The starting design was a 122-residue nanobody set against a putative Se/S carrier protein-like domain-containing protein from Clostridiaceae. All structures and binding outcomes here were computed, and none was measured.

Target sequence: MEKEFHVITFESTHYAIMIEKKLKGKYNVQTIPTPREITASCGLSIMFQNQELDEIIQELINLEVDKNMFDIYKIVKTDKGKKAEQINWR

Starting nanobody: DVQLVESGGGSVQAGGSLRLSCAASGRISFIAAVAWFRQAPGKEREFVVAIDELFDTISYADSVKGRFTISVDNAKDTVYLQMNSLKPEDTAVYYCAASQYYDMDYDNFKYWGLGTQVTVSS

Structure prediction before any mutation:
């Protein structure tokens, strides 16, 4: 079993809370501590499943805020450890 | 969806060791946590140990700390519980459980095995 998921990282807690409110109830999301493989200003991230990636990207694209305040990473867990890959979503 | 199957239970004398296995099969959704619970006759099910698959954080119940060790074989989708220095009070049915949520709230463990009996005699 290969384990993959996505996280949204933020430059501030304000954006993390805002995005959590926008996505919660519409998508299966969870707020988690930012994975240590990722450097971000905010220690909170939003985790979601791969199936929801395209829809969540569209939500972020439609926001009227500086898109540089968010990043999306794919996390892959293998026998050798975890790897974080930044998604080009803009 | 996910099916969990425990194995490795049995009878041992106090001070002995057993290794339990929990194999996952079926169409696997994202699993964020795996835990072992146990239930002795006439008692409520109690937490034994959990591992967080996101951060590899392990939490043991105080009663088993230092004696039990959880480990994961991701290639086989199997979690192990090594139980050393067993005591009669460890006698119980041991259940493997899995959750799709990061937090370890008991109510979030939606996938359960049928259990494996562990009996520790004096």
């Amino acid at each position: 079993m290969e384990k993959e998921f996505h996280v949204i990282t933020f430059e501030s807690t304000h954006y993390a809370i805002m995005i959590e409110k926008k996505l919660k109830g519409k998508y299966n999301v969870q707020t988690i501590p930012t994975p240590r493989e990722i450097t971000a200003s905010c220690g909170l991230s939003i985790m979601f499943q791969n199936q929801e990636l395209d829809e969540i990207i569209q939500e972020l694209i439609n926001l009227e805020v500086d898109k540089n305040m968010f990043d999306i990473y794919k996390i892959v867990k293998t026998d050798k450890g975890k790897k974080a890959e930044q998604i080009n979503w803009r | 969806d996910v099916q969990l199957v425990e194995s490795g239970g049995g009878s041992v004398q106090a001070g002995g060791s057993l290794r339990l296995s929990c194999a996952a099969s079926g169409r696997i959704s994202f699993i964020a946590a795996v835990a072992w619970f146990r239930q002795a006759p006439g008692k409520e099910r109690e937490f034994v140990v959990a591992i967080d698959e996101l951060f590899d954080t392990i939490s043991y119940a105080d009663s088993v700390k230092g004696r039990f060790t959880i480990s994961v074989d991701n290639a086989k989708d199997t979690v192990y519980l090594q139980m050393n220095s067993l005591k009669p009070e460890d006698t119980a049915v041991y259940y493997c459980a899995a959750s799709q949520y990061y937090d370890m709230d008991y109510d979030n463990f939606k996938y359960w095995g049928l259990g494996t009996q562990v009996t520790v005699s004096s």

Numbering is sequential along each chain, with no antibody scheme applied. The binder's F30 (CDR1) and L54 (CDR2) shared a hydrophobic patch around target F5 and M47. Also in CDR2, F55 lay against target prolines, while E53 and D56 paired with target lysines. CDR3 residues Q100, Y101 and Y102 gathered around target Q30, and framework residues A75 and D77 reached target D79 and M1, respectively.

The first variant carried L54F. The leucine had nestled among target F5, I32 and M47, with its backbone hydrogen-bonded to target K82. The variant was predicted to bind more weakly than the starting design, which remained the incumbent. It had no reliable pose, perhaps because a rigid ring did not fit the space that held the branched leucine.

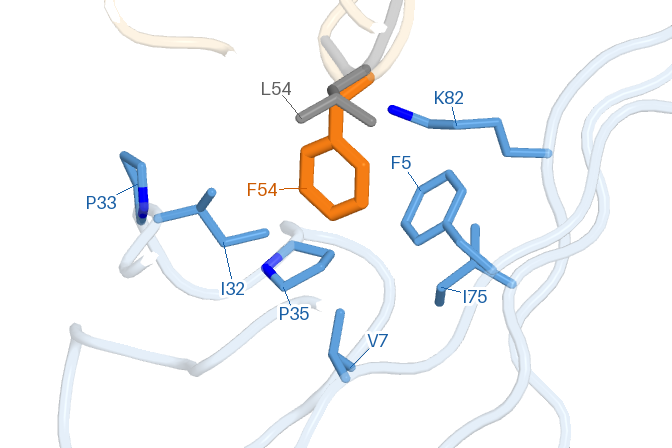
L54F near target F5, I32 and K82, with the old side chain gray, the new one orange and target residues blue, as in all the close-ups. In every panel, a dashed line is a polar contact in that particular model; the text follows the consensus of the predictions, so the two can differ.

F30Y added a hydroxyl to the ring that rested against target F5, M47 and Q49. Relative to the incumbent, it was expected to bind worse. The variant could not be placed with confidence, though one possible cost was burying a polar group beside a greasy patch.

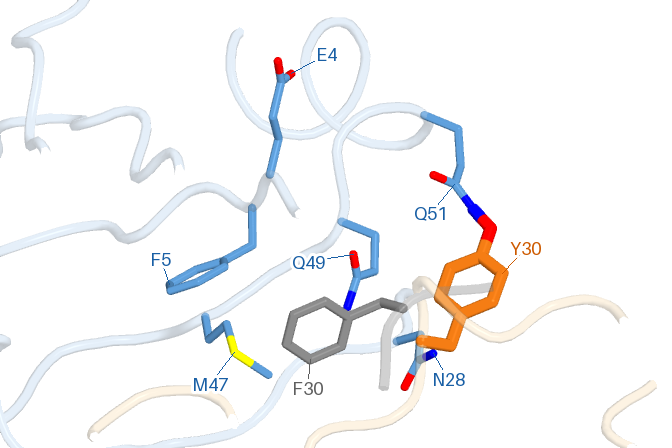
F30Y with target F5, M47 and Q49.

The next variant combined F30S, which removed that same ring, with E53W. The glutamate had formed salt bridges with target K3 and K77 and a backbone hydrogen bond to K77. Together the mutations destabilized the modelled complex. No dependable pose emerged, and the loss could not be assigned to either one.

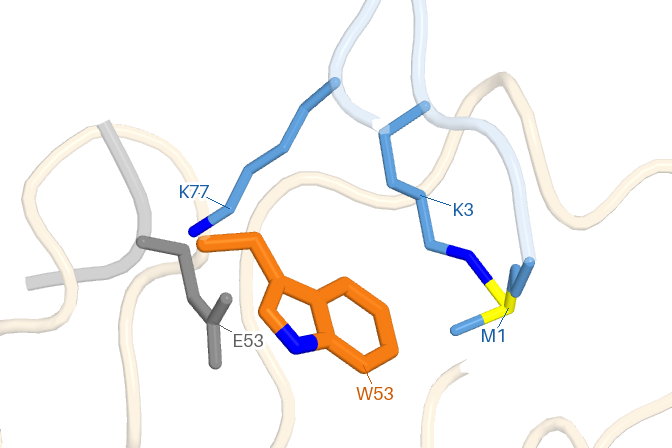
E53W with target M1, K3 and K77.

F55S replaced the ring lying on target P33 and P35 with a small polar group. This binder underperformed the incumbent in the prediction, and its position was uncertain. Aromatic rings stack well against prolines, and serine probably offered too little surface to do the same.

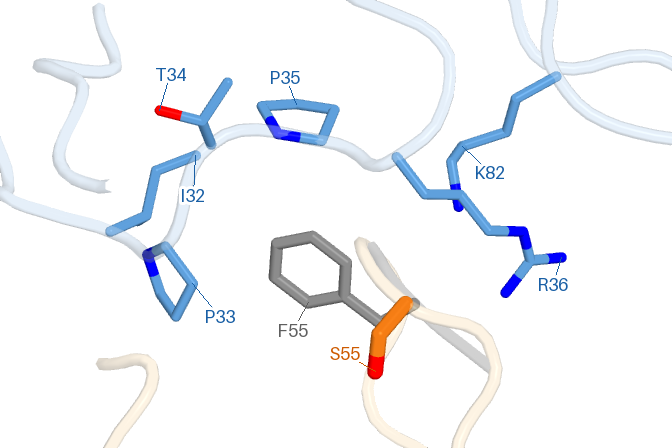
F55S beside target P33 and P35.

A32V enlarged a CDR1 residue that had no consistent contact with the target. The complex was computed to be tighter, and this variant became the incumbent. V32 only grazed target M47, but its surroundings adjusted. Binder I31 gained a backbone hydrogen bond to target K3, E53 settled against K3, and framework N74 bonded to target D79. F30 lost M47, and E53 lost its salt bridge to K77. The valine may have helped as much by reseating the loop as by direct contact.

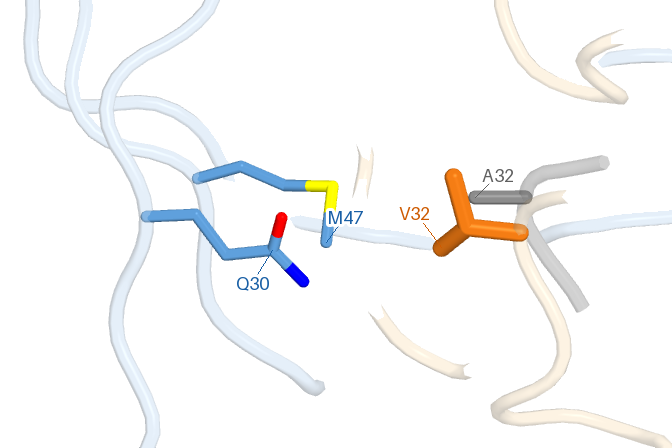
A32V with target Q30 and M47.

With valine carried forward, F55K put a flexible cation in place of the ring beside the target's prolines. A large loss in affinity was predicted, and no convincing pose was found. Like serine, lysine lacks a flat face for stacking, and its charge may also have been unwelcome near target K82.

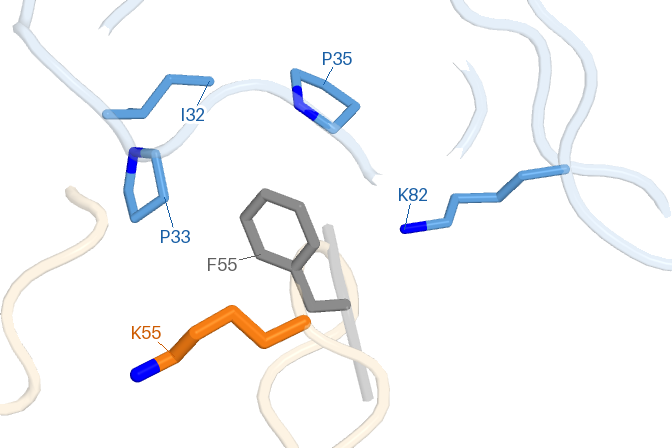
F55K with target P33, P35 and K82.

S29W enlarged a CDR1 serine whose backbone hydrogen-bonded to target K3. The variant was expected to show far weaker binding than the incumbent. Its placement was unresolved, but an indole may have been too bulky where the loop's main chain ran close to the target.

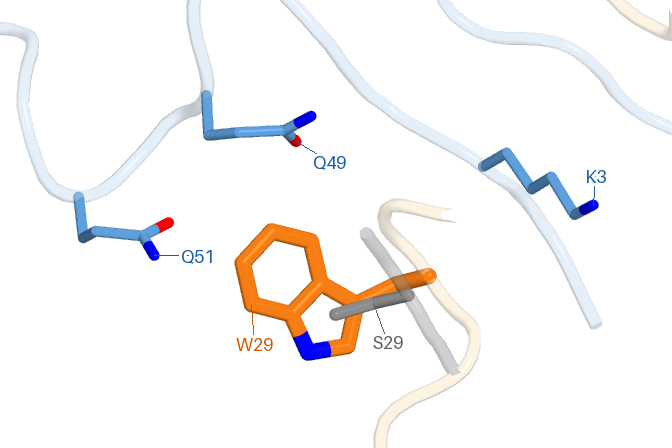
S29W with target K3, Q49 and Q51.

I31R and V32R were introduced together. I31 had bonded to target K3 through its backbone, and V32 had brushed target M47. Relative to the incumbent, the pair was predicted to bind much worse. There was no trustworthy pose, and the two effects could not be separated. Long cations plausibly suited neither the nearby lysine nor the hydrophobic patch.

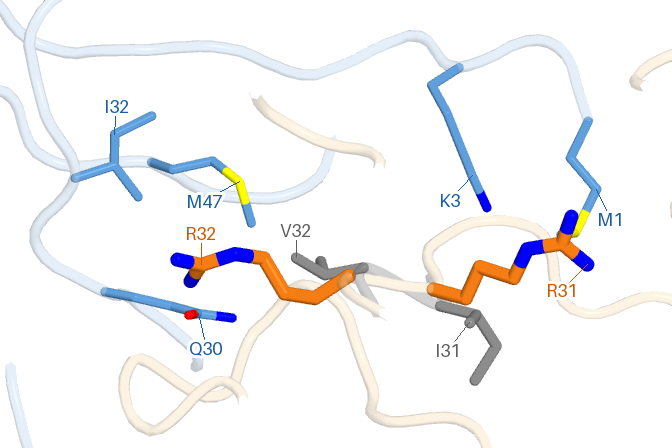
I31R and V32R, laid onto the earlier design's pose, with target K3, Q30 and M47.

Y101R changed a CDR3 tyrosine that leaned on target Q30. The mutation stabilized the modelled complex and joined A32V in the incumbent. Arginine kept the Q30 contact and added hydrogen bonds to target N28 and the backbone of V29, while binder F30 regained contact with target F5 and M47. Its reach and hydrogen-bond donors seemed well matched to this polar edge of the site.

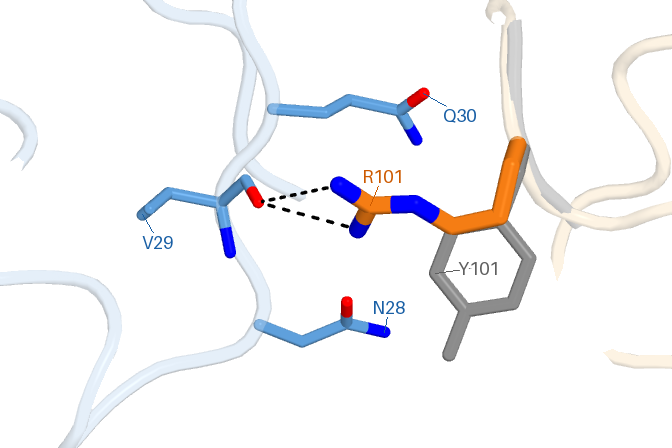
Y101R with target N28, V29 and Q30.

E53W was then tried alone. In the incumbent, the glutamate lay against target K3 and made a backbone hydrogen bond to K77. The binder with tryptophan was predicted to fall short of the incumbent. Both contacts survived, although binder F30 lost target F5. An acid may have been useful among these lysines even without a steady salt bridge.

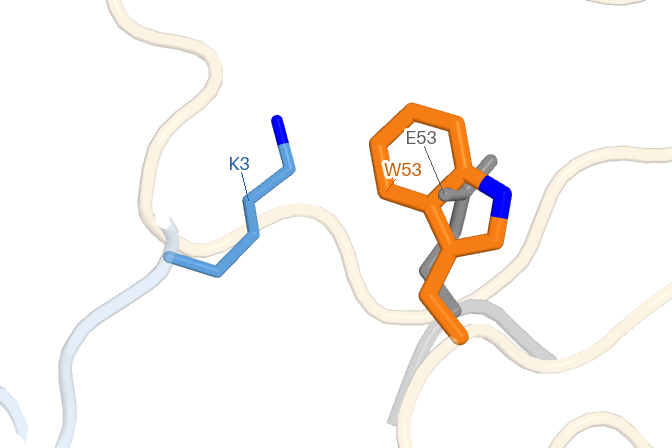
E53W next to target K3.

K110Q removed a charge from a CDR3 residue with no regular target contact. The resulting complex was computed to be much less tight. Glutamine made no steady contact either, yet the pose shifted. Binder I31 and E53 met target M1, and E53 recovered its salt bridge to K77. However, F30 left target F5, N74 lost its bond to D79, and R101 lost its bond to V29. The effect was presumably indirect, perhaps through the shape of CDR3.

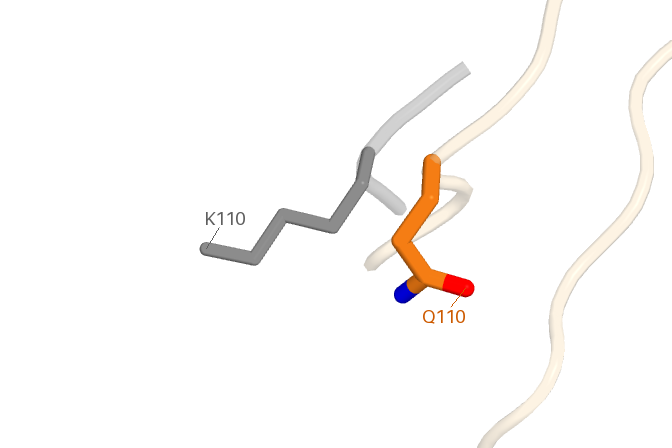
K110Q, with no target residue close enough to draw.

Another variant paired I28T, at a CDR1 position with no stable target contact, with E53W, again replacing the glutamate that engaged target K3 and K77. A loss in affinity relative to the incumbent was predicted. T28 gained a backbone hydrogen bond to target K3, and W53 stayed against K3 but lost the bond to K77. Binder F30 traded target F5 and M47 for Q51. Since E53W had been unfavorable alone, the threonine's own effect remained unclear.

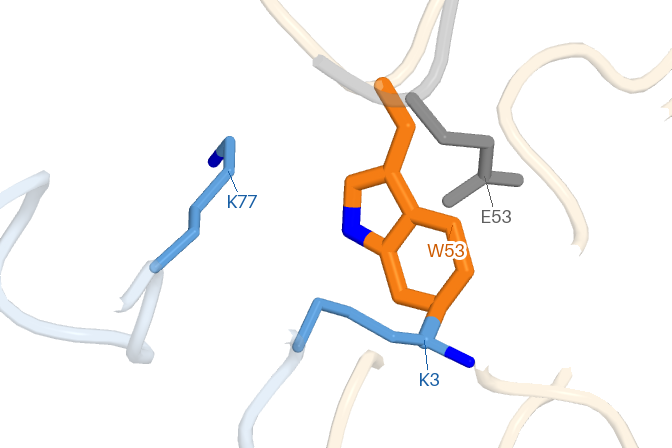
E53W with target K3 and K77.

M104P put a proline into CDR3, where the methionine had made no lasting contact with the target. The variant was expected to bind far more weakly than the incumbent. P104 also stayed clear of the target. Binder E53 and D56 gained salt bridges to target K77 and K82, respectively, while F30 lost F5 and N74 lost D79. Proline restricts the backbone and may have altered the loop, but the contacts did not explain so large a drop.

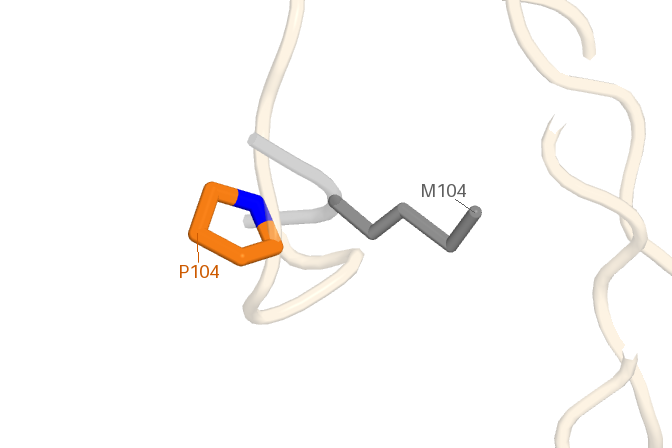
M104P, with the old binder laid onto the new pose and no target residue close enough to draw.

F55W enlarged the ring that by then touched target P33 and K82. Relative to the incumbent, its predicted binding was much worse. Tryptophan spread across target P33, P35 and R36, and binder E53 regained its salt bridge to K77, while N74 lost its bond to D79. Covering more surface did not help. Taken with the serine and lysine results, this suggested that the site favored phenylalanine's size as well as its aromatic face.

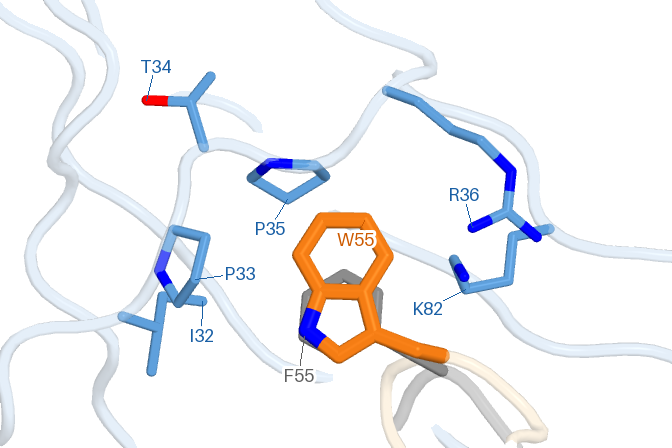
F55W with target P33, P35, R36 and K82.

S29Y replaced a serine that now only skimmed target Q49. The mutation destabilized the computed complex. Tyrosine made just a glancing contact with target Q51, while binder V32 closed on target M47 and N74 lost D79. As with tryptophan, a large ring here probably disturbed the loop's fit for little return.

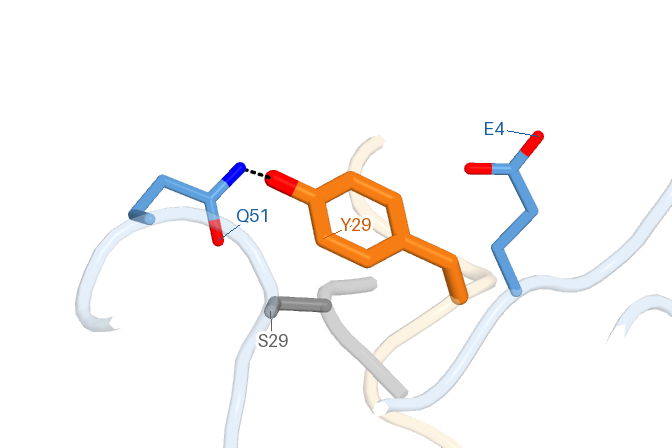
S29Y with target E4 and Q51, the old binder laid onto the new pose.

F30S and M104P were then combined. F30 had sat against target F5, M47 and Q49, while M104 had no steady partner on the target. This binder was predicted to outbind the incumbent by a wide margin, and replaced it. The pose shifted, leaving S30 in light contact with target E4, F5, Q49 and N50, and P104 still away from the target. Binder I28 and S29 came to rest on target M1, and S29 formed a backbone-to-backbone hydrogen bond with target E4. In exchange, L54 gave up target I32 and M47, and N74 lost D79.

Removing the ring may have let CDR1 settle against the target's N-terminal segment. Yet M104P alone had been strongly unfavorable, and F30S had fared poorly alongside E53W on the starting design. F30S was never tried alone, so whether it needed the proline was unknown.

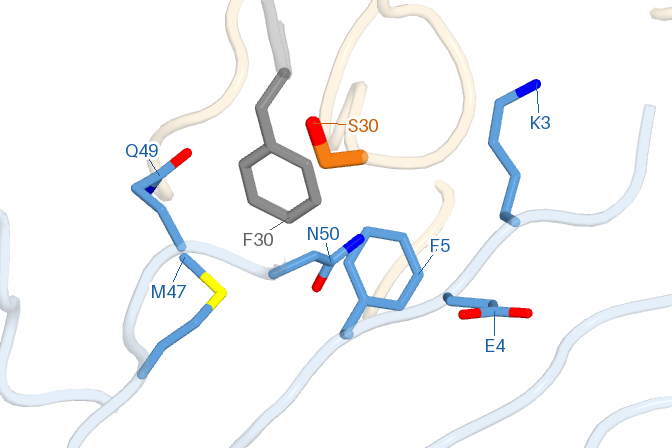
F30S with target E4, F5, M47, Q49 and N50.

That variant, carrying F30S, A32V, Y101R and M104P, was the best overall. It had a confidently modelled interface and far better predicted binding than the start.

Final nanobody: DVQLVESGGGSVQAGGSLRLSCAASGRISSIVAVAWFRQAPGKEREFVVAIDELFDTISYADSVKGRFTISVDNAKDTVYLQMNSLKPEDTAVYYCAASQRYDPDYDNFKYWGLGTQVTVSS

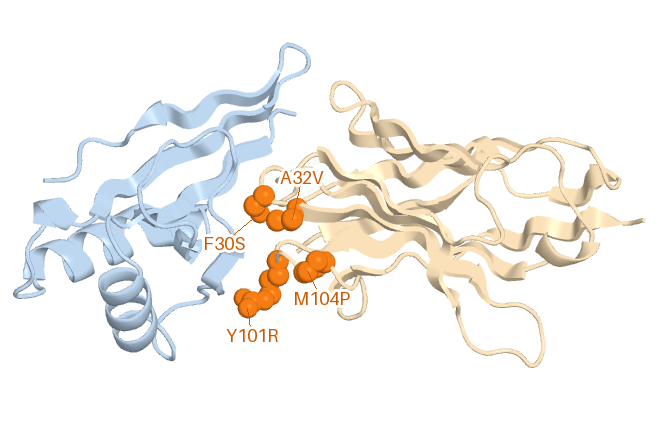
The final complex, with the target pale blue, the binder pale orange and side chains that differ from the start as orange spheres.

For this target, the predictions favored moderately sized hydrophobic side chains at the center: binder V32 against target F5 and M47, and L54 against F5. Beside them, F55 covered target P33 and P35, and Y102 lay on I32 and P33. Acidic E53 and D56 suited target K77 and K82, although D56 also sat near the like charge of E37. R101 supplied a long hydrogen-bond donor for target N28 while resting on Q30. Binder I28, S29, N74 and D77 held the target's N-terminal segment, with small serines favored at 29 and, in the presence of P104, at 30.

The predictions disfavored large aromatics at binder positions 29 and 53, phenylalanine at 54, tyrosine at 30, paired arginines at 31 and 32, and every replacement tried for F55. They also warned against treating CDR3 positions 104 and 110 as free to change merely because they lay off the interface, and against judging a combination from its mutations' results in other settings.